The target was an ATPase from Actinomycetes, possibly a single domain of the full protein. Its binding site was a largely hydrophobic surface formed by helical residues, neighboring strands and both ends of the chain.

Target sequence: MGTVAAIGTRTGVCGLALAGVDVLVAEDPDAVRRAWRTLPATVALVLLTPEAAEALGDAVTAPATDRPLTVVLPS

The starting binder was a 117-residue nanobody: QLQLVESGGGLVQAGGSLRLSCTASGSTDLMGWFRQGPGKEREFVASITTSDGNTYYVDSVKGRFTISRDNAKNTLYLQMNSLKSEDTAVYYCAALSYSGGSYFFHWGKGTRVTVSS

The two are predicted to dock like this:
Amino acid sequence: MGTVAAIGTRTGVCGLALAGVDVLVAEDPDAVRRAWRTLPATVALVLLTPEAAEALGDAVTAPATDRPLTVVLPS
Amino acid sequence: QLQLVESGGGLVQAGGSLRLSCTASGSTDLMGWFRQGPGKEREFVASITTSDGNTYYVDSVKGRFTISRDNAKNTLYLQMNSLKSEDTAVYYCAALSYSGGSYFFHWGKGTRVTVSS
């Protein structure tokens, strides 16, 4: 697992794999939450589809020193 | 195809400064810098979101490095101050683009920064 990961629907994130982004396909909120929990500590930046960001909520996606930075992919 | 061209790397004494540049050939939604030190994995350094200009930094560079972007020139900058030997790495420009309903992540070829003690 590299330093950049992406979580979201297959269509939203599959193109990122070609650049070496670690893609975690998650099509529903429970899958998103499982993917988030499985991220290794080496991940510094997480790209989220809007649906994935909604599933995780502000408490998880807000900036904090104890978790990776998150960026919501534009729709 | 989106192309990213870095420049500004070089040899510098500890405590010194360098400014890296990266010009993108097309539209981006996010740009940033990653680095890979000798024997290490590539690590995130800093990013800036094109739409709102929000910036993000890894803790080890906060207060020393500043990321910025010139939208008119489509150019990303990394101002690196108070450089340490631990900052020695190849620095890669990176960008996120959107095409055909999908996001793509692009890497530059990198520019080498060496910090000597």

Residues were numbered sequentially along each chain, without an antibody numbering scheme. All structures and outcomes were computed, and no affinity was measured. Each step was applied to the working design, the best sequence up to that point, and compared with it.

Step 1 changed L to I at position 96, where the leucine rested against target L73. Once isoleucine was in the sequence, predicted affinity was higher, and the substitution was kept. I96 still met L73, while binder Y103 gained contact with target T49 and binder F105 with target L16. Branching nearer the backbone may have helped seat the adjoining binder loop.

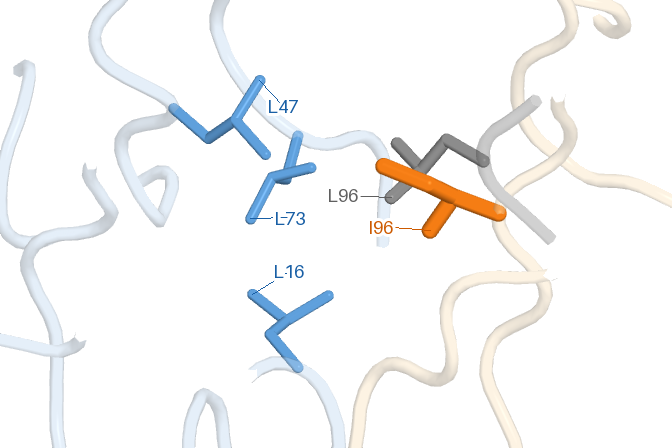
L to I at position 96, with the old side chain gray, the new one orange and target L16, L47 and L73 blue. In every panel, a dashed line is a polar contact in that particular model; the text follows the consensus of the predictions, so the two can differ.

Step 2 changed Y to T at position 103. The tyrosine lay against target G12, L16, T49, L73 and P74, shared a backbone hydrogen bond with G12 and hydrogen-bonded to the backbone of P74. The predicted binding verdict was strongly unfavorable, and tyrosine stayed. The variant could not be placed reliably on the target; threonine was probably too short to span the same surface.

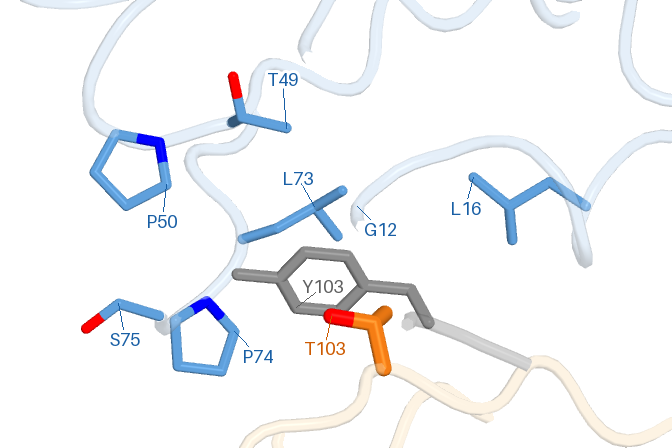
Y to T at position 103, with target G12, L16, T49, L73 and P74.

Step 3 changed I to M at position 96, replacing a side chain that touched target L73. The consequence was weaker predicted binding, so isoleucine remained. No dependable arrangement of the complex emerged. Methionine is also hydrophobic, which suggested that shape or rigidity mattered here.

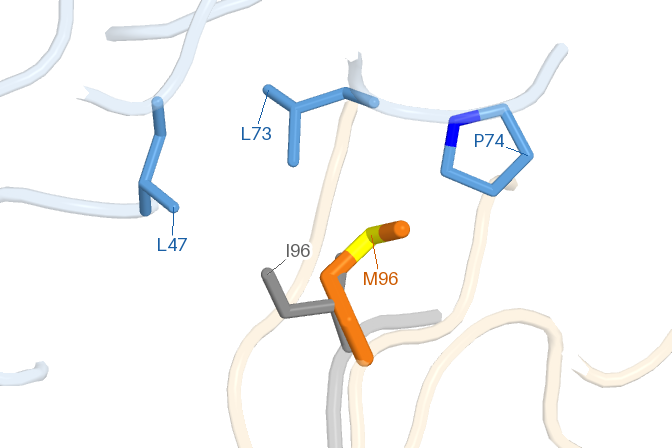
I to M at position 96, with target L47, L73 and P74.

Step 4 combined S to V at position 102 with Y to N at position 103. The serine hydrogen-bonded to the backbone of target T11, and the tyrosine bridged target G12 and P74. With both substitutions present, predicted affinity was far lower, and neither was kept. The binding geometry was uncertain, but valine lacks serine's hydroxyl and asparagine lacks tyrosine's ring, so either could have contributed.

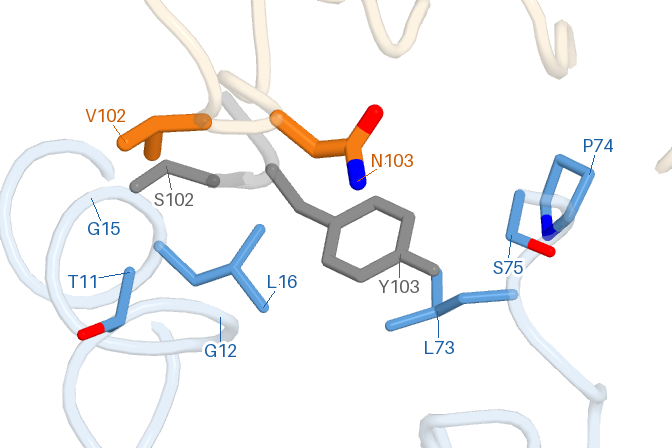
S to V at position 102 and Y to N at position 103, overlaid on the earlier pose with target T11, G12, L16 and P74.

Step 5 paired G to V at position 101, which grazed target T11 and G12, with Y to T at position 103, which reached target L16 and L73. The computed verdict on binding was strongly unfavorable, and the pair was dropped. No reliable complex resulted. Threonine alone had already caused a large loss, leaving the effect of valine unknown.

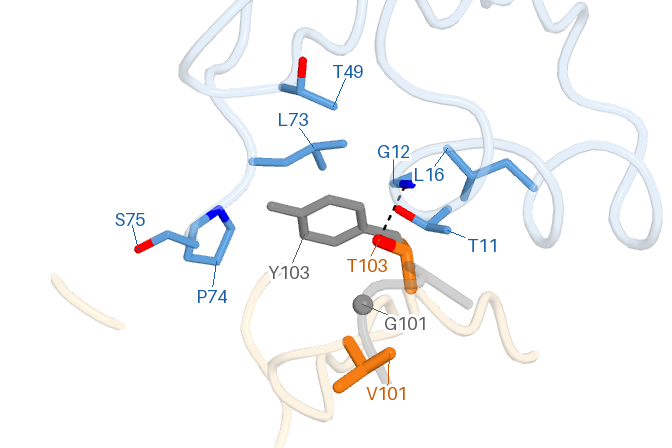
G to V at position 101 and Y to T at position 103, with target T11, G12, L16 and L73.

Step 6 changed S to Y at position 102 and F to N at position 105. The serine bonded to the target T11 backbone, while the phenylalanine covered target L16, A19, V21 and L47. The result was greatly weakened predicted binding, and the working design stood. The new contacts were uncertain. Crowding near T11 and a polar amide on a hydrophobic patch were both plausible causes.

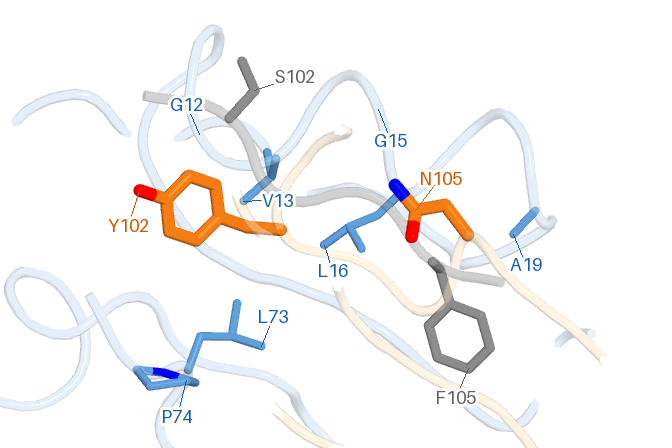
S to Y at position 102 and F to N at position 105, overlaid on the earlier pose with target G12, G15, L16 and A19.

Step 7 changed G to S at position 101, beside target T11 and G12, and Y to Q at position 103, whose ring met target L16 and L73. Once both were in place, expected affinity was much lower, and they were discarded. The variant had no well-defined position on the target. Loss of the ring was the likelier cause, although the substitutions were not separated.

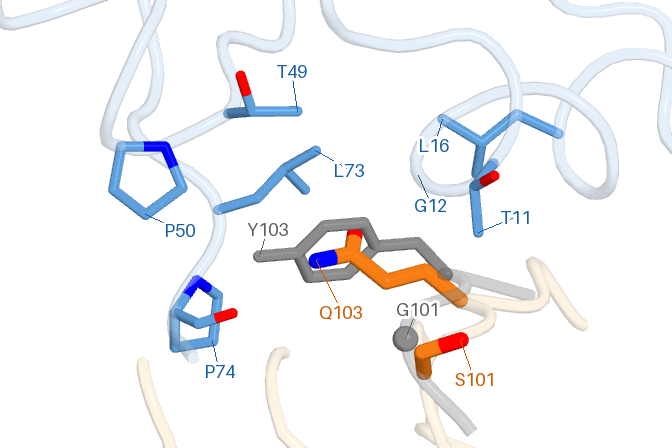
G to S at position 101 and Y to Q at position 103, overlaid on the earlier pose with target T11, G12, L16 and L73.

Step 8 changed Y to M at position 103, where the tyrosine contacted target L16, T49 and L73 and bonded to P74. For this substitution, the modelled binding verdict was strongly unfavorable, and tyrosine was retained. No trustworthy pose was found, suggesting that a flexible hydrophobic chain could not replace a ring bearing a hydroxyl.

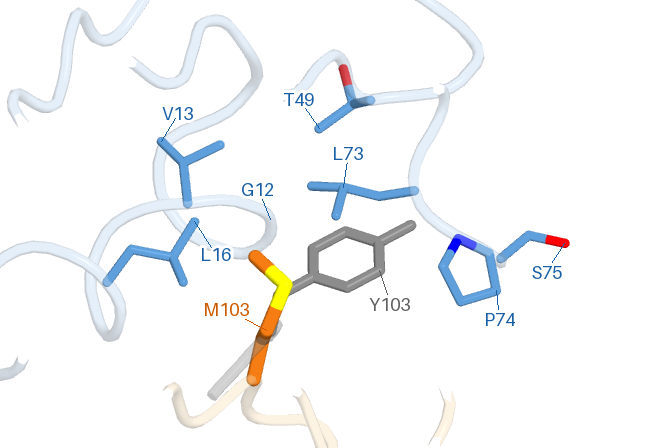
Y to M at position 103, with target G12, L16, T49, L73 and P74.

Step 9 combined D to I at position 29 with G to T at position 101. The aspartate only brushed target P74, as the glycine did target T11 and G12. The consequence was stronger predicted binding, and both were carried forward. I29 settled against P74, T101 remained peripheral, and binder Y98 gained contact with target S75. A nonpolar side chain probably suited the proline ring better than a carboxylate, but neither substitution was tested alone.

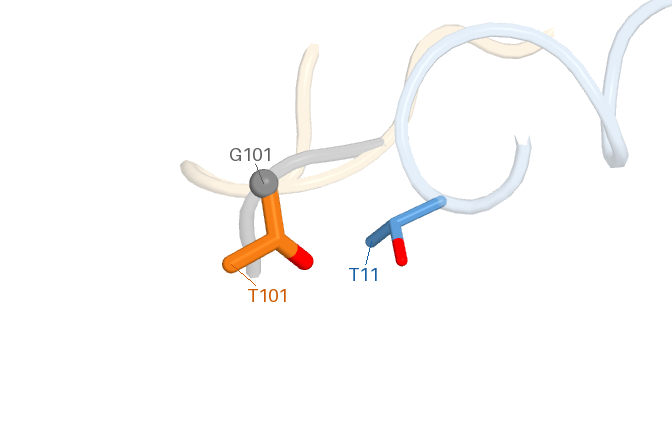
G to T at position 101, with target T11.

Step 10 changed L to W at position 30, where the leucine leaned on target V71. With tryptophan in the sequence, predicted affinity rose, and it joined the working design. W30 made only glancing contact with target L45 and V71, so the contacts did not explain the gain.

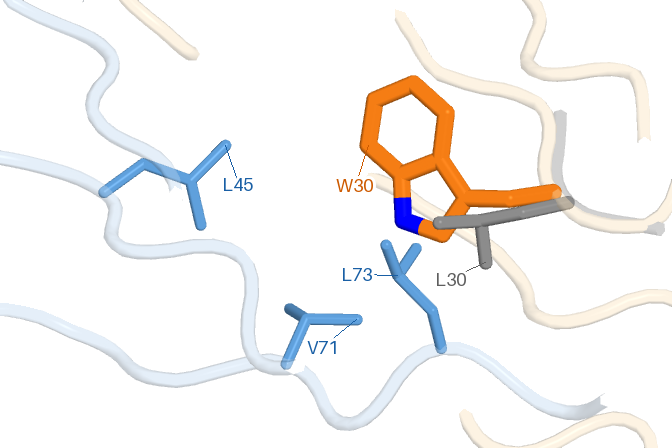
L to W at position 30, with target L45, V71 and L73.

Step 11 changed Y to R at position 103. The tyrosine then touched target G12, L16, T49 and L73 and bonded to the backbones of G12 and P74. The predicted verdict on binding was strongly unfavorable, and arginine was rejected. R103 still bonded to both backbones and met L16 and L73, but no longer packed against G12 or T49. Binder I96 reached target L16, and binder Y98 bonded to the target P74 backbone. These additions apparently could not offset replacing a ring with a charge in nonpolar surroundings.

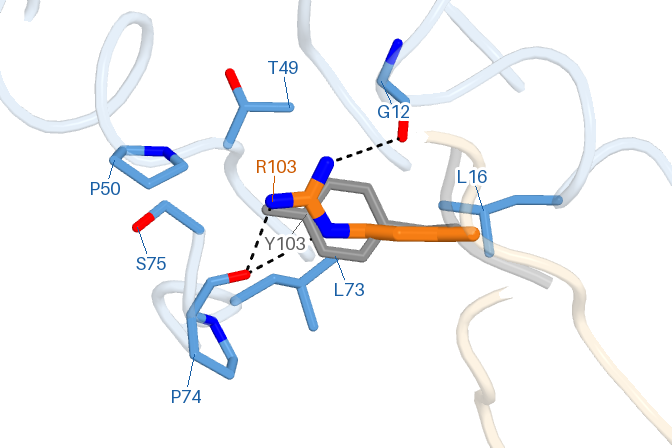
Y to R at position 103, with target G12, L16, T49, L73 and P74.

Step 12 changed F to R at position 104, where the phenylalanine lay over target G15. The substitution weakened predicted binding and was not kept. R104 merely skimmed target L16, and binder S102 exchanged its hydrogen bond to target T11 for contact with G12. Glycine leaves a helix surface exposed, and a flat ring may have covered it better while steadying the nearby serine.

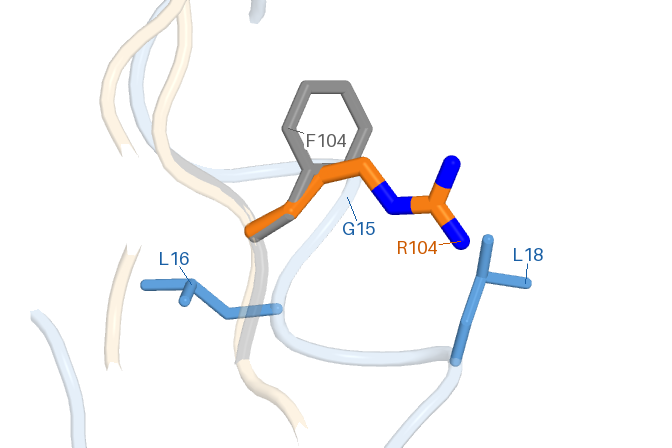
F to R at position 104, with target G15, L16 and L18.

Step 13 changed Y to F at position 103 and F to V at position 105. The tyrosine bonded to target G12 and P74, and the phenylalanine contacted target L16, A19, V21 and L47. Once the pair was introduced, computed affinity was far lower, and the working design was unchanged. The complex could not be modelled with confidence. The missing hydroxyl, the smaller side chain at 105, or both may have been responsible.

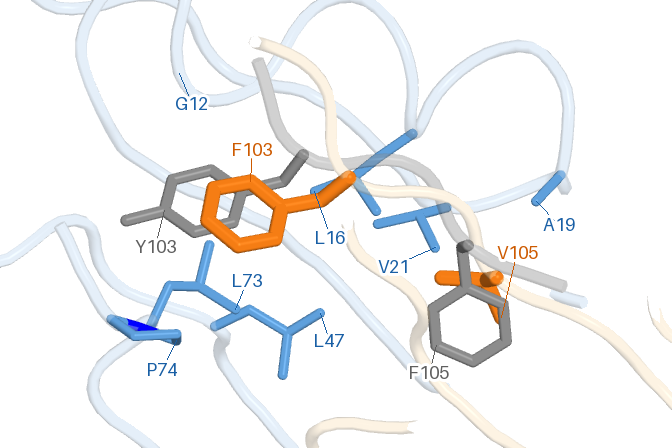
Y to F at position 103 and F to V at position 105, with target L16, A19, V21 and P74.

Step 14 changed Y to H at position 98 and F to M at position 104, which touched target S75 and G15, respectively. The expected binding verdict was strongly unfavorable, and both were dropped. The new residues kept those partners and binder W30 gained packing against target L45, but binder S102 lost its bond to target T11. That loss had now accompanied both replacements of F104, consistent with the ring supporting the loop, although histidine could also have contributed.

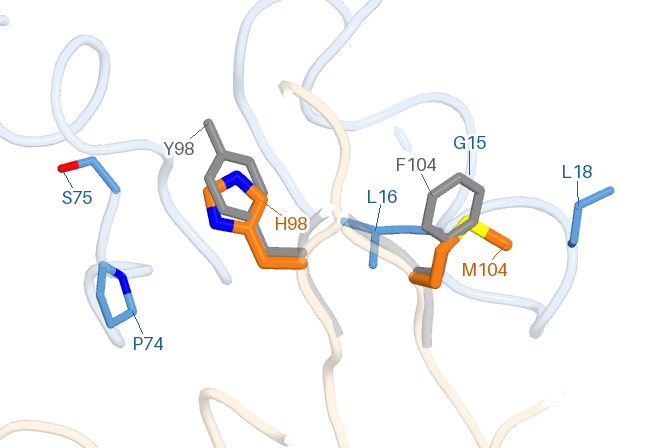
Y to H at position 98 and F to M at position 104, with target G15, L16, P74 and S75.

Step 15 changed S to V at position 51, which had marginal contact with target P74. Predicted binding was roughly preserved, and serine remained. V51 found no consistent target partner, suggesting that the position contributed little to the interface.

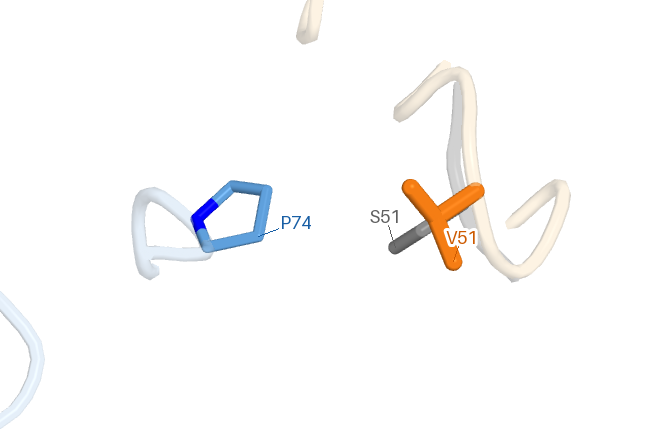
S to V at position 51, with target P74.

Step 16 changed I to L at position 96, then in contact with target L47, and S to A at position 102, which bonded to the target T11 backbone. With these in the sequence, modelled affinity was far lower, and neither was retained. L96 met target L47 and L73, while A102 only grazed T11 and G12. Binder W30 and F34 gained packing around target L45, but binder T49, Y56 and Y103 lost contact with target P74, V71 and T49, respectively. Reversing step 1 and removing the serine hydroxyl may together have shifted the interface.

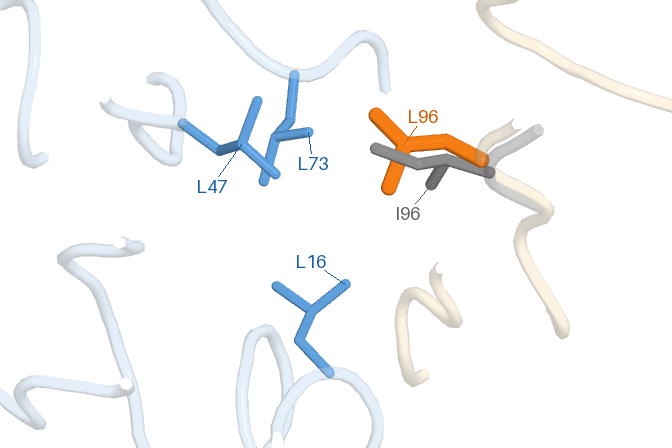
I to L at position 96, with target L16, L47 and L73.

Step 17 combined T to L at position 49 with F to M at position 105. The binder threonine touched target P74, and the phenylalanine covered target L16, A19, V21 and L47. The predicted binding verdict was favorable, and both were adopted. L49 lay against target V71, and M105 retained A19 and V21. Binder I29 and W30 gained contact with target L73, and binder I96 with target L16. Leucine's nonpolar surface and methionine's flexibility may have allowed a closer fit, though their contributions were not isolated.

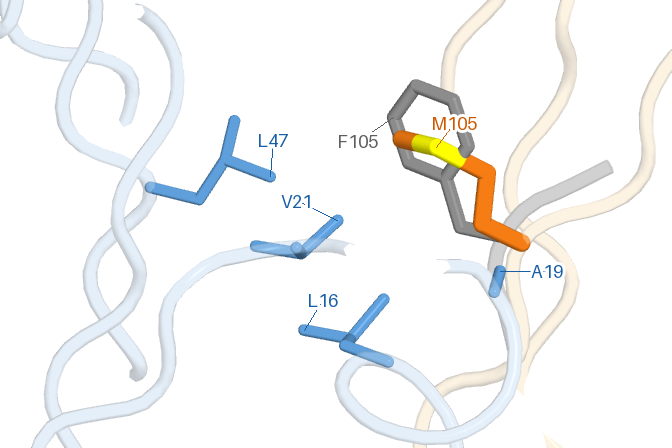
F to M at position 105, with target L16, A19, V21 and L47.

Step 18 changed W to L at position 30 and Y to W at position 103. W30 rested on target L73, while Y103 contacted target T49 and both packed against and bonded to G12, L16, L73 and P74. The consequence was much weaker predicted binding, and the pair was rejected. L30 returned to target V71, which binder L49 no longer reached. W103 extended to target P50 and S75 but lost the hydrogen bond to L73. The larger ring may have fitted less well, but reversing step 10 could also have been costly.

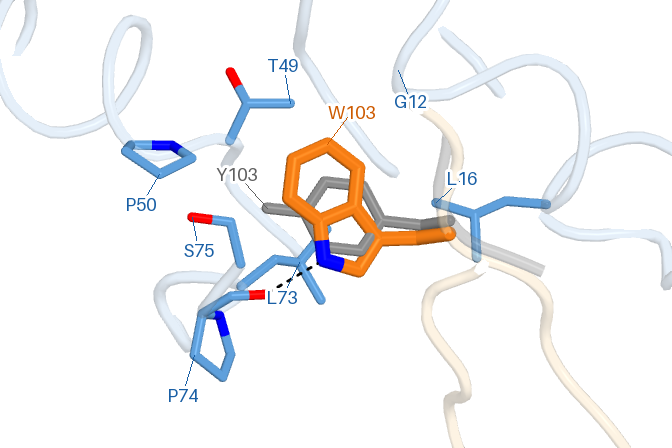
Y to W at position 103, with target G12, L16, P50, L73, P74 and S75.

The best design came from step 17 and carried I29, W30, L49, I96, T101 and M105. It was predicted to bind far better than the starting nanobody, and its interface was modelled with confidence.

Final sequence: QLQLVESGGGLVQAGGSLRLSCTASGSTIWMGWFRQGPGKEREFVASILTSDGNTYYVDSVKGRFTISRDNAKNTLYLQMNSLKSEDTAVYYCAAISYSGTSYFMHWGKGTRVTVSS

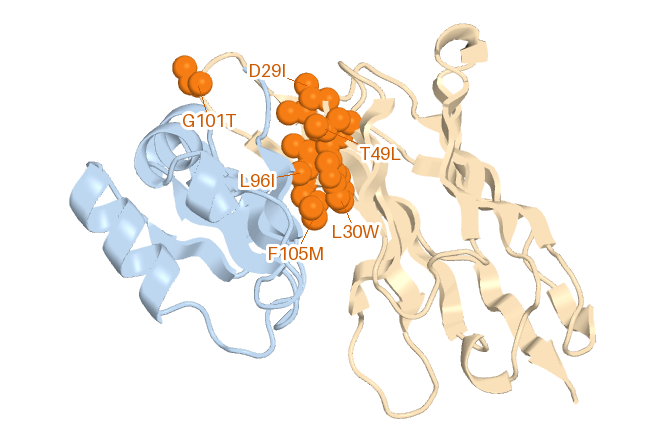
The final complex, with the target pale blue, the binder pale orange and side chains that differ from the start as orange spheres.

Overall, the predictions favored hydrophobic coverage of this site, supported by hydrogen bonds to the target backbone. Binder Y103 was central, linking target G12 and L16 to L73 and P74, and every variant lacking it fared far worse. Around it, the favored binder residues were a branched isoleucine at 96 against target L16 and L73, an aromatic ring at 104 over target G15, and probably a small hydroxyl-bearing residue at 102 for target T11, although that position was never changed alone. Tryptophan was preferred to leucine at 30. Paired substitutions supported nonpolar side chains at binder positions 29, 49 and 105, facing target P74, V71 and the A19 and V21 patch, respectively. The predictions argued against replacing Y103, placing methionine at 96 or arginine at 104, and, less directly, disturbing the S102 hydrogen bond or putting a small or polar residue at 105.